# Reading a nanobody interface on an N-acetyltransferase

The target was an N-acetyltransferase family protein from Sphingosinicellaceae: MADPAIIRDARADDDAGILAIVNDAILNTTAWYDHAPWTTEHVAEWRTAKLATGLPLIIADVANGVAGFGTFGPFRARQAYAGTAEHSVYISNTSRGHGYGRQLLEALIGLARTRGLHTLVGGVDSLNAGSLAFHRALGFEEAGRLREVGRKFDRWLTLVFMQKLL

The starting binder was a nanobody (VHH): QVKLEESGGGLVQAGGSLRLSCAASGRGFDEYSMGWFRQTPGKERELVAAIQVLGDITHYADSVKGRFTISRDNAKSTVYLQMNSLKPEDTAVYYCAAIDTKGHIIYWGPGTQVTVSS

Predicted structure:
Amino acid sequence: MADPAIIRDARADDDAGILAIVNDAILNTTAWYDHAPWTTEHVAEWRTAKLATGLPLIIADVANGVAGFGTFGPFRARQAYAGTAEHSVYISNTSRGHGYGRQLLEALIGLARTRGLHTLVGGVDSLNAGSLAFHRALGFEEAGRLREVGRKFDRWLTLVFMQKLL
Amino acid sequence: QVKLEESGGGLVQAGGSLRLSCAASGRGFDEYSMGWFRQTPGKERELVAAIQVLGDITHYADSVKGRFTISRDNAKSTVYLQMNSLKPEDTAVYYCAAIDTKGHIIYWGPGTQVTVSS
Repeated sequence: MADPAIIRDARADDDAGILAIVNDAILNTTAWYDHAPWTTEHVAEWRTAKLATGLPLIIADVANGVAGFGTFGPFRARQAYAGTAEHSVYISNTSRGHGYGRQLLEALIGLARTRGLHTLVGGVDSLNAGSLAFHRALGFEEAGRLREVGRKFDRWLTLVFMQKLL
Repeated sequence: QVKLEESGGGLVQAGGSLRLSCAASGRGFDEYSMGWFRQTPGKERELVAAIQVLGDITHYADSVKGRFTISRDNAKSTVYLQMNSLKPEDTAVYYCAAIDTKGHIIYWGPGTQVTVSS
């Protein structure tokens, strides 16, 4: 473990770090299915809307800034799904391999339990073996595959749902 | 799939009140949390108020707490912003926004002008 992280709620000062992580994911990976990079205004609007609607956005705060962020929101916007959330965890390029993703996802699991949620689900690209293994190590199991539902970098992407019953 | 249209803006004296409405057409209004944002020329658009999809959770910017009230009527596919004790600093274009389960703003209205004279 290089630098210890403080896991805390996001605030406006984190927007630049969040933006850098989001745009790297959009432009250079299959971890984010958008095609156009975000703007500074988009991050600020997203963070404020997410927090204002009661959804968590947490940061792995390290000496050099934002190492990663994690969040969840309703799996679907229907009352019967109220016990199920979909989570996301993203780590800065320069911060990978230091256990920050584990800390973020463990914190999200704790928040989900405190809120009385029954299920967490995360969508993972089928070729992202590291993320699949990471989820399994934290007690997630593959719940389904949607073959060739995404398109990025001129190839079809298969989405794997990793599920944890809480 | 949802089209938003604001109304109720206009010119009002300081200390006065206005009620903004945002009517949604199309399907799926009841699947979104809703927000009111505002923007003055040369400044970034800021969140004013939000109401969660089920209506139980509301949020207000500090600058409007106690003066503004957000509400929604799913049967009419409409969200409201009651604005009381208006100040010149409240002058802005007010935008209605539909917010998905991940916090993304999916639809924006075209905006309605509110002008508060001193």

The site combined a helical stretch of the target, including Glu45, Trp46, Ala52 and Thr53, with a strand and loop running from Gly73 to Gln79. The nanobody's framework lay against the helix. Of its binding loops, CDR1 met target Arg78, while CDR2 and CDR3 reached both regions.

All structures and binding outcomes here are computed predictions, with no measurements behind them. Each variant was compared with its parent, the best design up to that point. Residues are numbered sequentially along each chain, not by an antibody scheme.

## 1. Asp56 to Gly and Thr101 to Val

If tested, this variant should come out ahead of the starting design, and it became the parent. Binder position 56 made no lasting contact as either residue. Val101 rested on target Pro74 and Ala77, as the similarly shaped threonine had, and binder Gln52 gained packing against target Thr53. These contacts did not reveal which change helped.

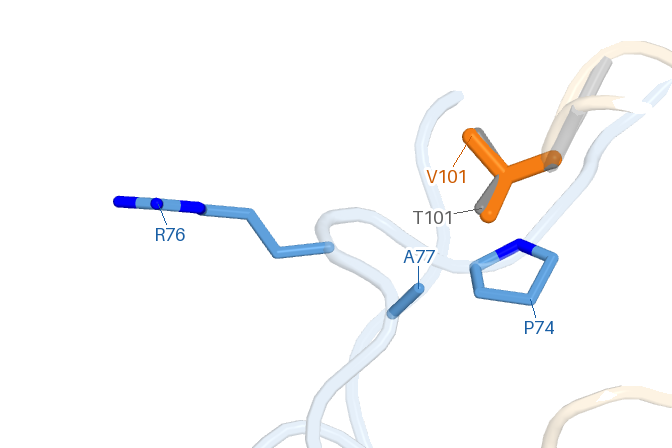
Thr101 to Val beside target Pro74, Arg76 and Ala77, with the old side chain gray, the new one orange and target residues blue. Dashes in these pictures mark polar contacts in a single prediction; the text follows the consensus of the predictions, so the two can differ.

## 2. Glu31 to Asp and Val101 to Phe

Our model estimated that these changes greatly diminished binding. The shorter Asp31 kept the salt bridge to target Arg78 but stopped packing against it. Phe101 touched target Pro74 and lost Ala77, perhaps because its ring fitted poorly. Binder Lys102 gained a salt bridge to target Glu86, evidently too little to compensate.

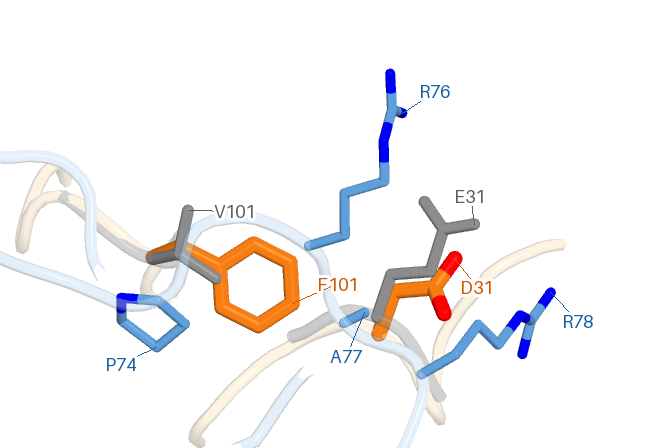
Val101 to Phe and Glu31 to Asp, with target Pro74, Ala77 and Arg78.

## 3. Gln52 to Tyr and Leu54 to Asp

In this mutant, predicted binding fell sharply. In the parent, Gln52 had hydrogen-bonded to the backbone of target Thr53, and Leu54 had lain against target Pro74 and Arg78. The variant could not be placed reliably, so blaming the bulky ring or the new charge would be conjecture.

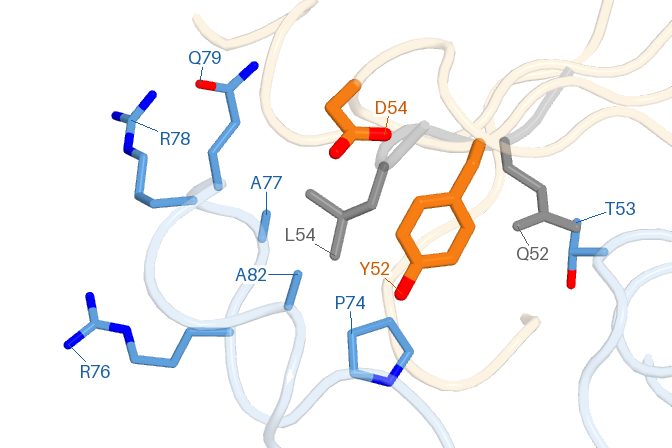
Leu54 to Asp and Gln52 to Tyr, with target Thr53, Pro74 and Arg78.

## 4. Gln52 to Arg and Val101 to Thr

These changes were predicted to make the nanobody bind better, and both were carried forward. Arg52 preserved glutamine's contacts with target Thr53. The restored Thr101 kept its packing and hydrogen-bonded to the backbone of target Pro74, which valine's side chain cannot do. Binder Lys102 also bonded to that backbone, and binder Phe37 met target Glu45. The added hydrogen bonding plausibly helped, though arginine may have contributed too.

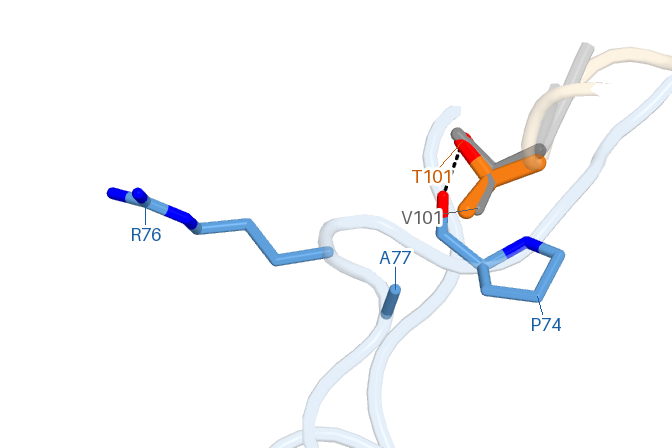
Val101 to Thr beside target Pro74, Arg76 and Ala77.

## 5. Asp30 to Met and Arg52 to Asn

In a test, this pair should fall far behind the parent. Uncharged Met30 gave up the salt bridge to target Arg78 and only grazed Ala77. Asn52, perhaps too short, lost the hold on target Thr53. Either loss could have been costly.

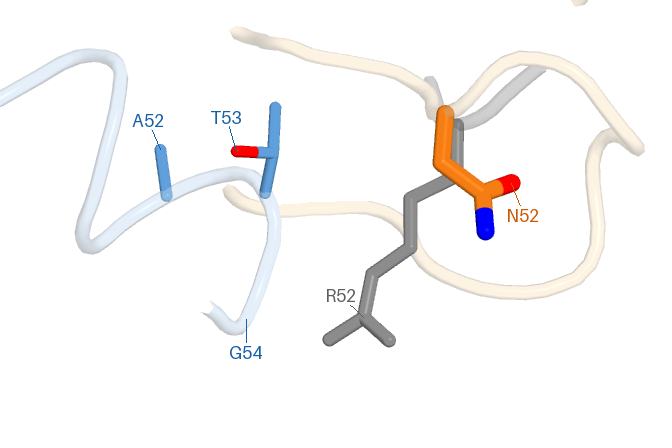
Arg52 to Asn beside target Ala52, Thr53 and Gly54.

## 6. Asp30 to Thr and Ser33 to Val

The model estimated much weaker binding for this variant, and no dependable bound arrangement emerged. Binder Ser33 had only brushed target Thr53, whereas Asp30 had paired with target Arg78. Removing that negative charge again was a reasonable suspect, but the valine could not be cleared.

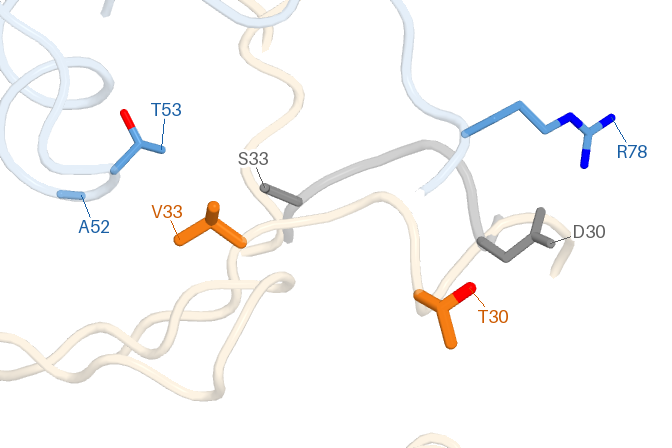
Ser33 to Val and Asp30 to Thr, with target Ala52, Thr53 and Arg78.

## 7. Leu54 to Thr and Lys102 to Glu

With these changes, computed binding dropped steeply. Glu102 retained its main-chain hydrogen bonds to target Trp46 and Lys50, but put a negative charge near target Glu86, where lysine had formed a salt bridge. Attraction had probably become repulsion. Thr54 also made only faint contact with target Gln79, against which leucine had packed.

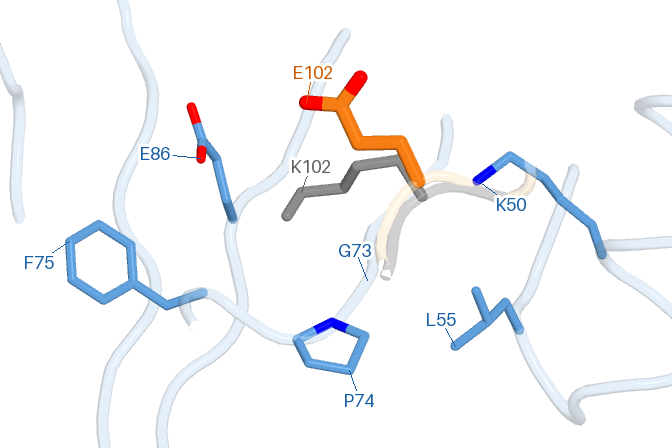
Lys102 to Glu among target Lys50, Gly73, Pro74 and Glu86.

## 8. Arg52 to Glu and Thr101 to Val

This pair was expected to make the nanobody bind far worse. Glu52 scarcely reached target Thr53, and a carboxylate cannot donate a hydrogen bond as arginine and glutamine can. Val101 still packed, but neither it nor binder Lys102 bonded to the backbone of target Pro74.

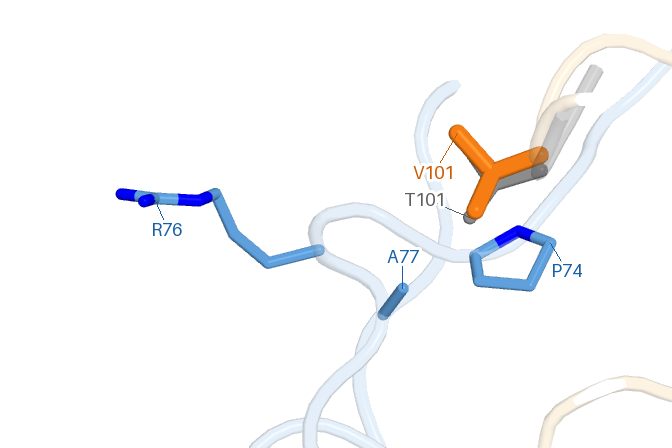
Thr101 to Val beside target Pro74, Arg76 and Ala77.

## 9. Ile99 to Asp and Ile105 to Thr

If tested, this variant should trail the parent by a wide margin. Binder Ile99 had covered target Ala49 and Thr53, and Ile105 had leaned on target Glu45. Polar replacements may have spoiled that packing, although there was no trustworthy complex to inspect.

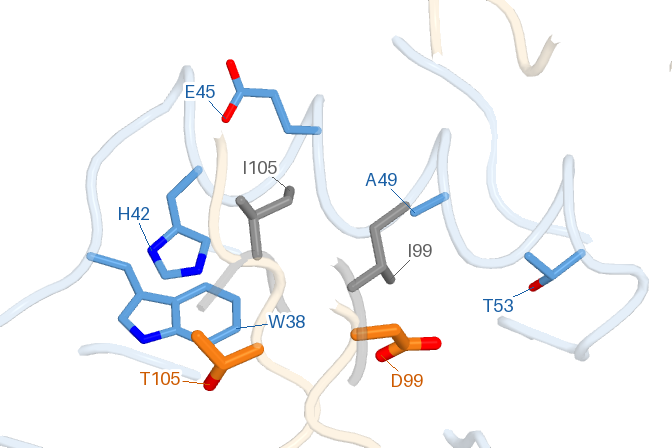
Ile99 to Asp and Ile105 to Thr, with target Glu45, Ala49 and Thr53.

## 10. Ala50 to Val and Gly55 to Asp

Our model estimated that these changes boosted binding, and the variant became the parent. Val50 sat against target Ala52 as alanine had, possibly filling the space better. Position 55 had no stable contact before or after. Binder Leu54 shifted its packing from target Gln79 to Arg78, while binder Glu31 and Ile99 lost some packing. The contacts offered no clear explanation for the gain.

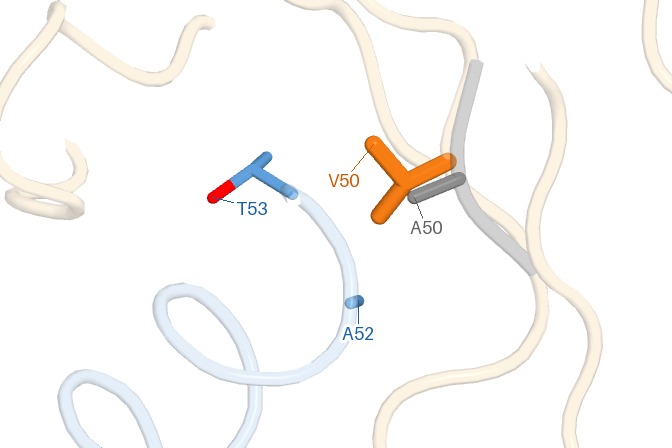
Ala50 to Val beside target Ala52 and Thr53.

## 11. Thr101 to Val and His104 to Arg

In this mutant, predicted binding diminished. Arg104 formed a salt bridge with target Asp34 but abandoned histidine's packing against target Trp38 and Trp46. The bonds from binder positions 101 and 102 to the backbone of target Pro74 also disappeared. The new charge pair apparently did not repay those losses.

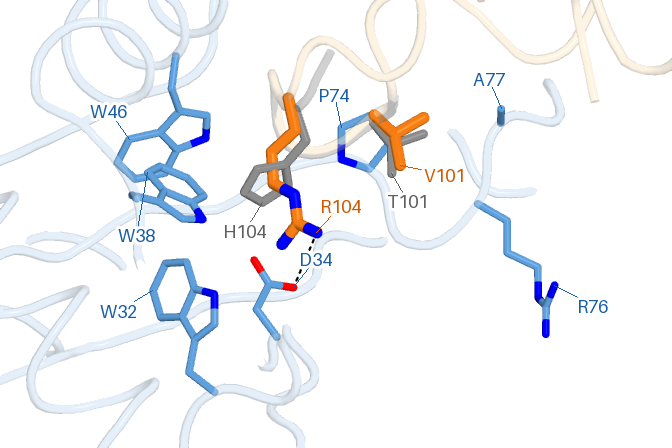
Thr101 to Val and His104 to Arg, with target Asp34, Trp38, Trp46 and Pro74.

## 12. Val53 to Leu and Ile105 to Leu

These changes made the modelled binding far worse. Leu53 found a new contact with target Ala77, but Leu105 left target Glu45 and merely skimmed His42. The binder's framework also lost contacts along the helix, including the salt bridge from its Arg45 to target Glu45. Even conservative changes seemed able to unseat other residues.

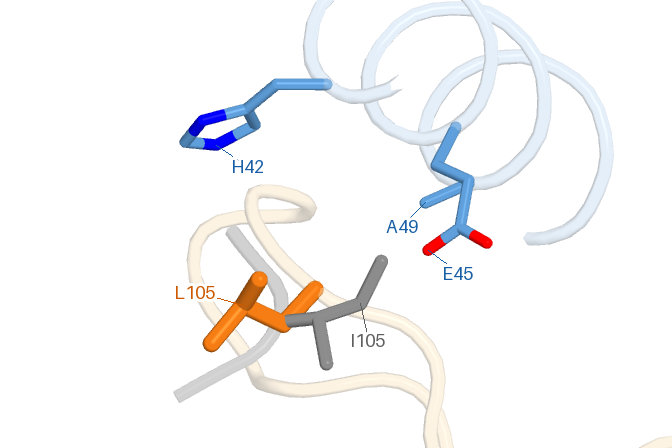
Ile105 to Leu beside target His42, Glu45 and Ala49.

## 13. Leu54 to Gln and Thr101 to Ala

Put to a test, this variant should finish far behind the parent. Gln54 bonded to the backbone of target Arg76 and Ala77, but lost leucine's packing against target Arg78 and its main-chain bond to Gln79. Ala101 lost both the hydrogen bond to target Pro74 and contact with Ala77. The new polar contacts were apparently a poor trade.

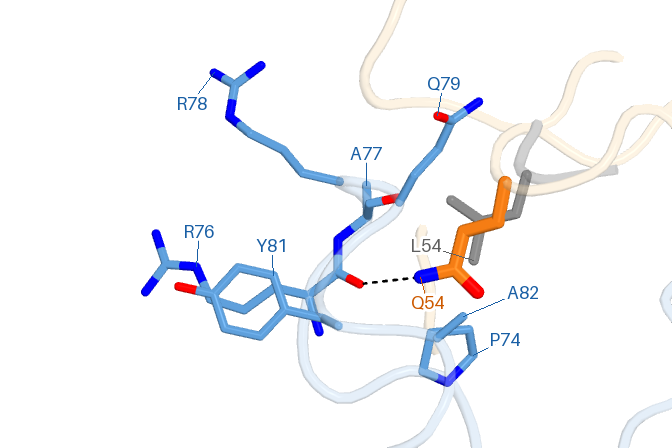
Leu54 to Gln beside target Pro74, Arg76, Ala77, Arg78 and Gln79.

## 14. Glu31 to Tyr and His104 to Asp

The model estimated that this pair weakened binding. Tyr31 replaced the salt bridge to target Arg78 with a hydrogen bond and packing. Asp104 hydrogen-bonded to target Trp46 but no longer lay against it or Trp38. Binder Lys102 lost contacts too, suggesting that the disturbance spread within CDR3.

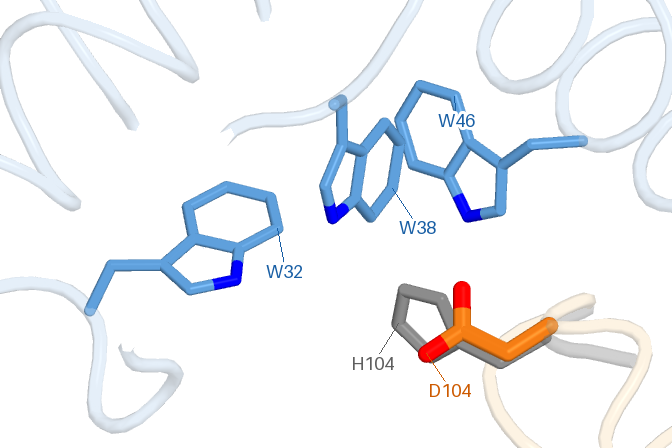
His104 to Asp among target Trp32, Trp38 and Trp46.

## 15. His59 to Arg and Thr101 to Ile

With this pair, computed binding declined. Arg59 stayed against target Ala52 and added a bond to the backbone of Leu51. Ile101 extended its packing to target Arg76 but lacked the hydroxyl that had bonded to Pro74. That loss, along with lost framework contacts to target Glu41 and Glu45, may have outweighed the additions.

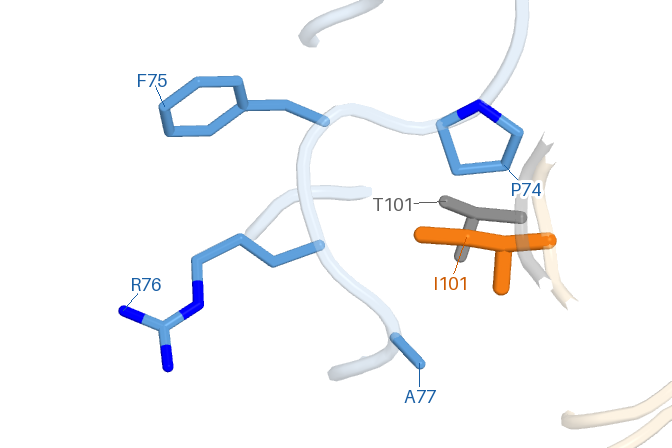
Thr101 to Ile beside target Pro74, Phe75, Arg76 and Ala77.

## 16. His59 to Phe and Thr101 to Leu

These changes were predicted to make the nanobody bind worse. Phe59 kept histidine's contact with target Ala52, though binder Leu47 lost its own. Leu101 reached target Arg76, but neither it nor binder Lys102 hydrogen-bonded to target Pro74. Extra hydrophobic surface again seemed an inadequate substitute.

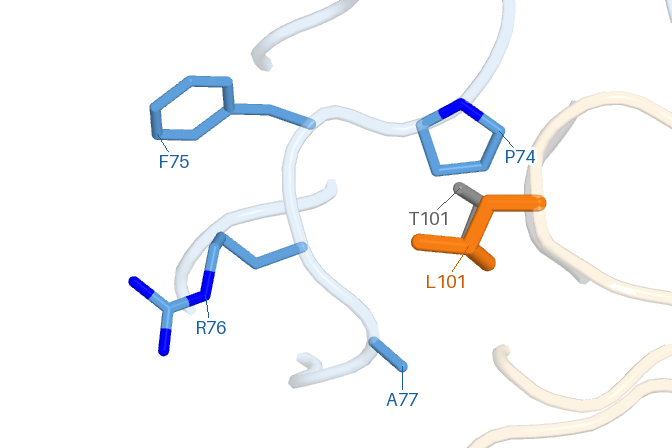
Thr101 to Leu beside target Pro74, Phe75, Arg76 and Ala77.

## 17. Gly103 to Ile and His104 to Ser

If tested, this variant should come out far behind the parent. Binder Gly103 had lightly touched target Trp46, Ala49, Lys50 and Leu55, whereas Ile103 brushed only Trp46. Ser104 kept target Trp46 but lost Trp38. The nanobody shifted and lost framework contacts with the helix, perhaps because isoleucine needed more room than the loop allowed.

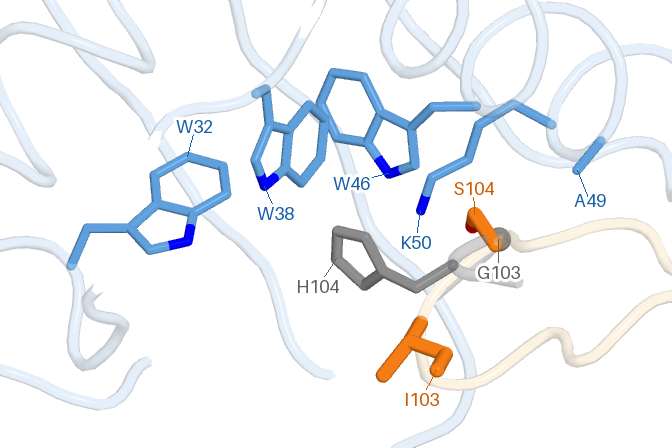
His104 to Ser and Gly103 to Ile, with target Trp38, Trp46, Ala49 and Lys50.

## 18. Thr101 to Leu and Lys102 to Arg

Our model estimated that these changes reduced binding. Arg102 preserved lysine's hydrogen bonds and the salt bridge to target Glu86, losing only the packing against Gly73. Leu101 again gained target Arg76 and lost the bond to Pro74. The leucine was a plausible cause, but its effect was not isolated.

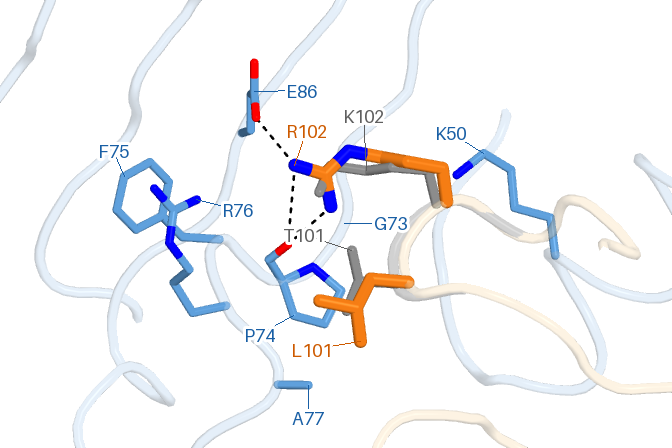
Lys102 to Arg and Thr101 to Leu, with target Gly73, Pro74, Arg76 and Glu86.

## The final design and what the target wants

Variant 10 was the best overall: QVKLEESGGGLVQAGGSLRLSCAASGRGFDEYSMGWFRQTPGKERELVAVIRVLDGITHYADSVKGRFTISRDNAKSTVYLQMNSLKPEDTAVYYCAAIDTKGHIIYWGPGTQVTVSS

It carried Ala50 to Val, Gln52 to Arg, Gly55 to Asp and Asp56 to Gly, all in CDR2, with position 101 back at threonine. Its interface was modelled with confidence, and its predicted binding was far better than the starting design's.

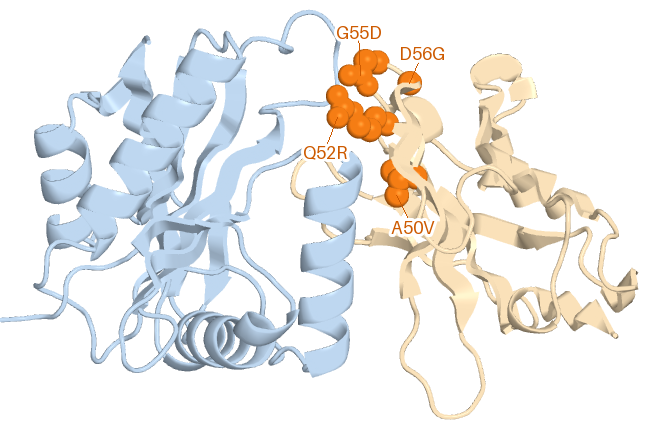
The final complex, with the target pale blue, the binder pale orange and side chains that differ from the start as orange spheres.

Because changes came in pairs, preferences at single positions remain inferences. In CDR3, the predictions favored a small hydrogen-bonding threonine at 101 for target Pro74, a positive side chain at 102 for target Glu86, glycine at 103, and a histidine ring at 104 against target Trp38 and Trp46. Along the helix, they favored the binder's hydrophobic Ile99 and Ile105, with its Arg45 paired to target Glu45.

In CDR2, they favored a small hydrophobic residue at 50, a long hydrogen-bond donor at 52 for target Thr53, and leucine at 54 against the target loop. In CDR1, they favored acidic Asp30 and Glu31 facing target Arg78. They argued against acids at binder positions 52, 54, 99, 102 and 104, against bulk at 101 or 103, and against new contacts bought by loosening the framework's hold on the helix.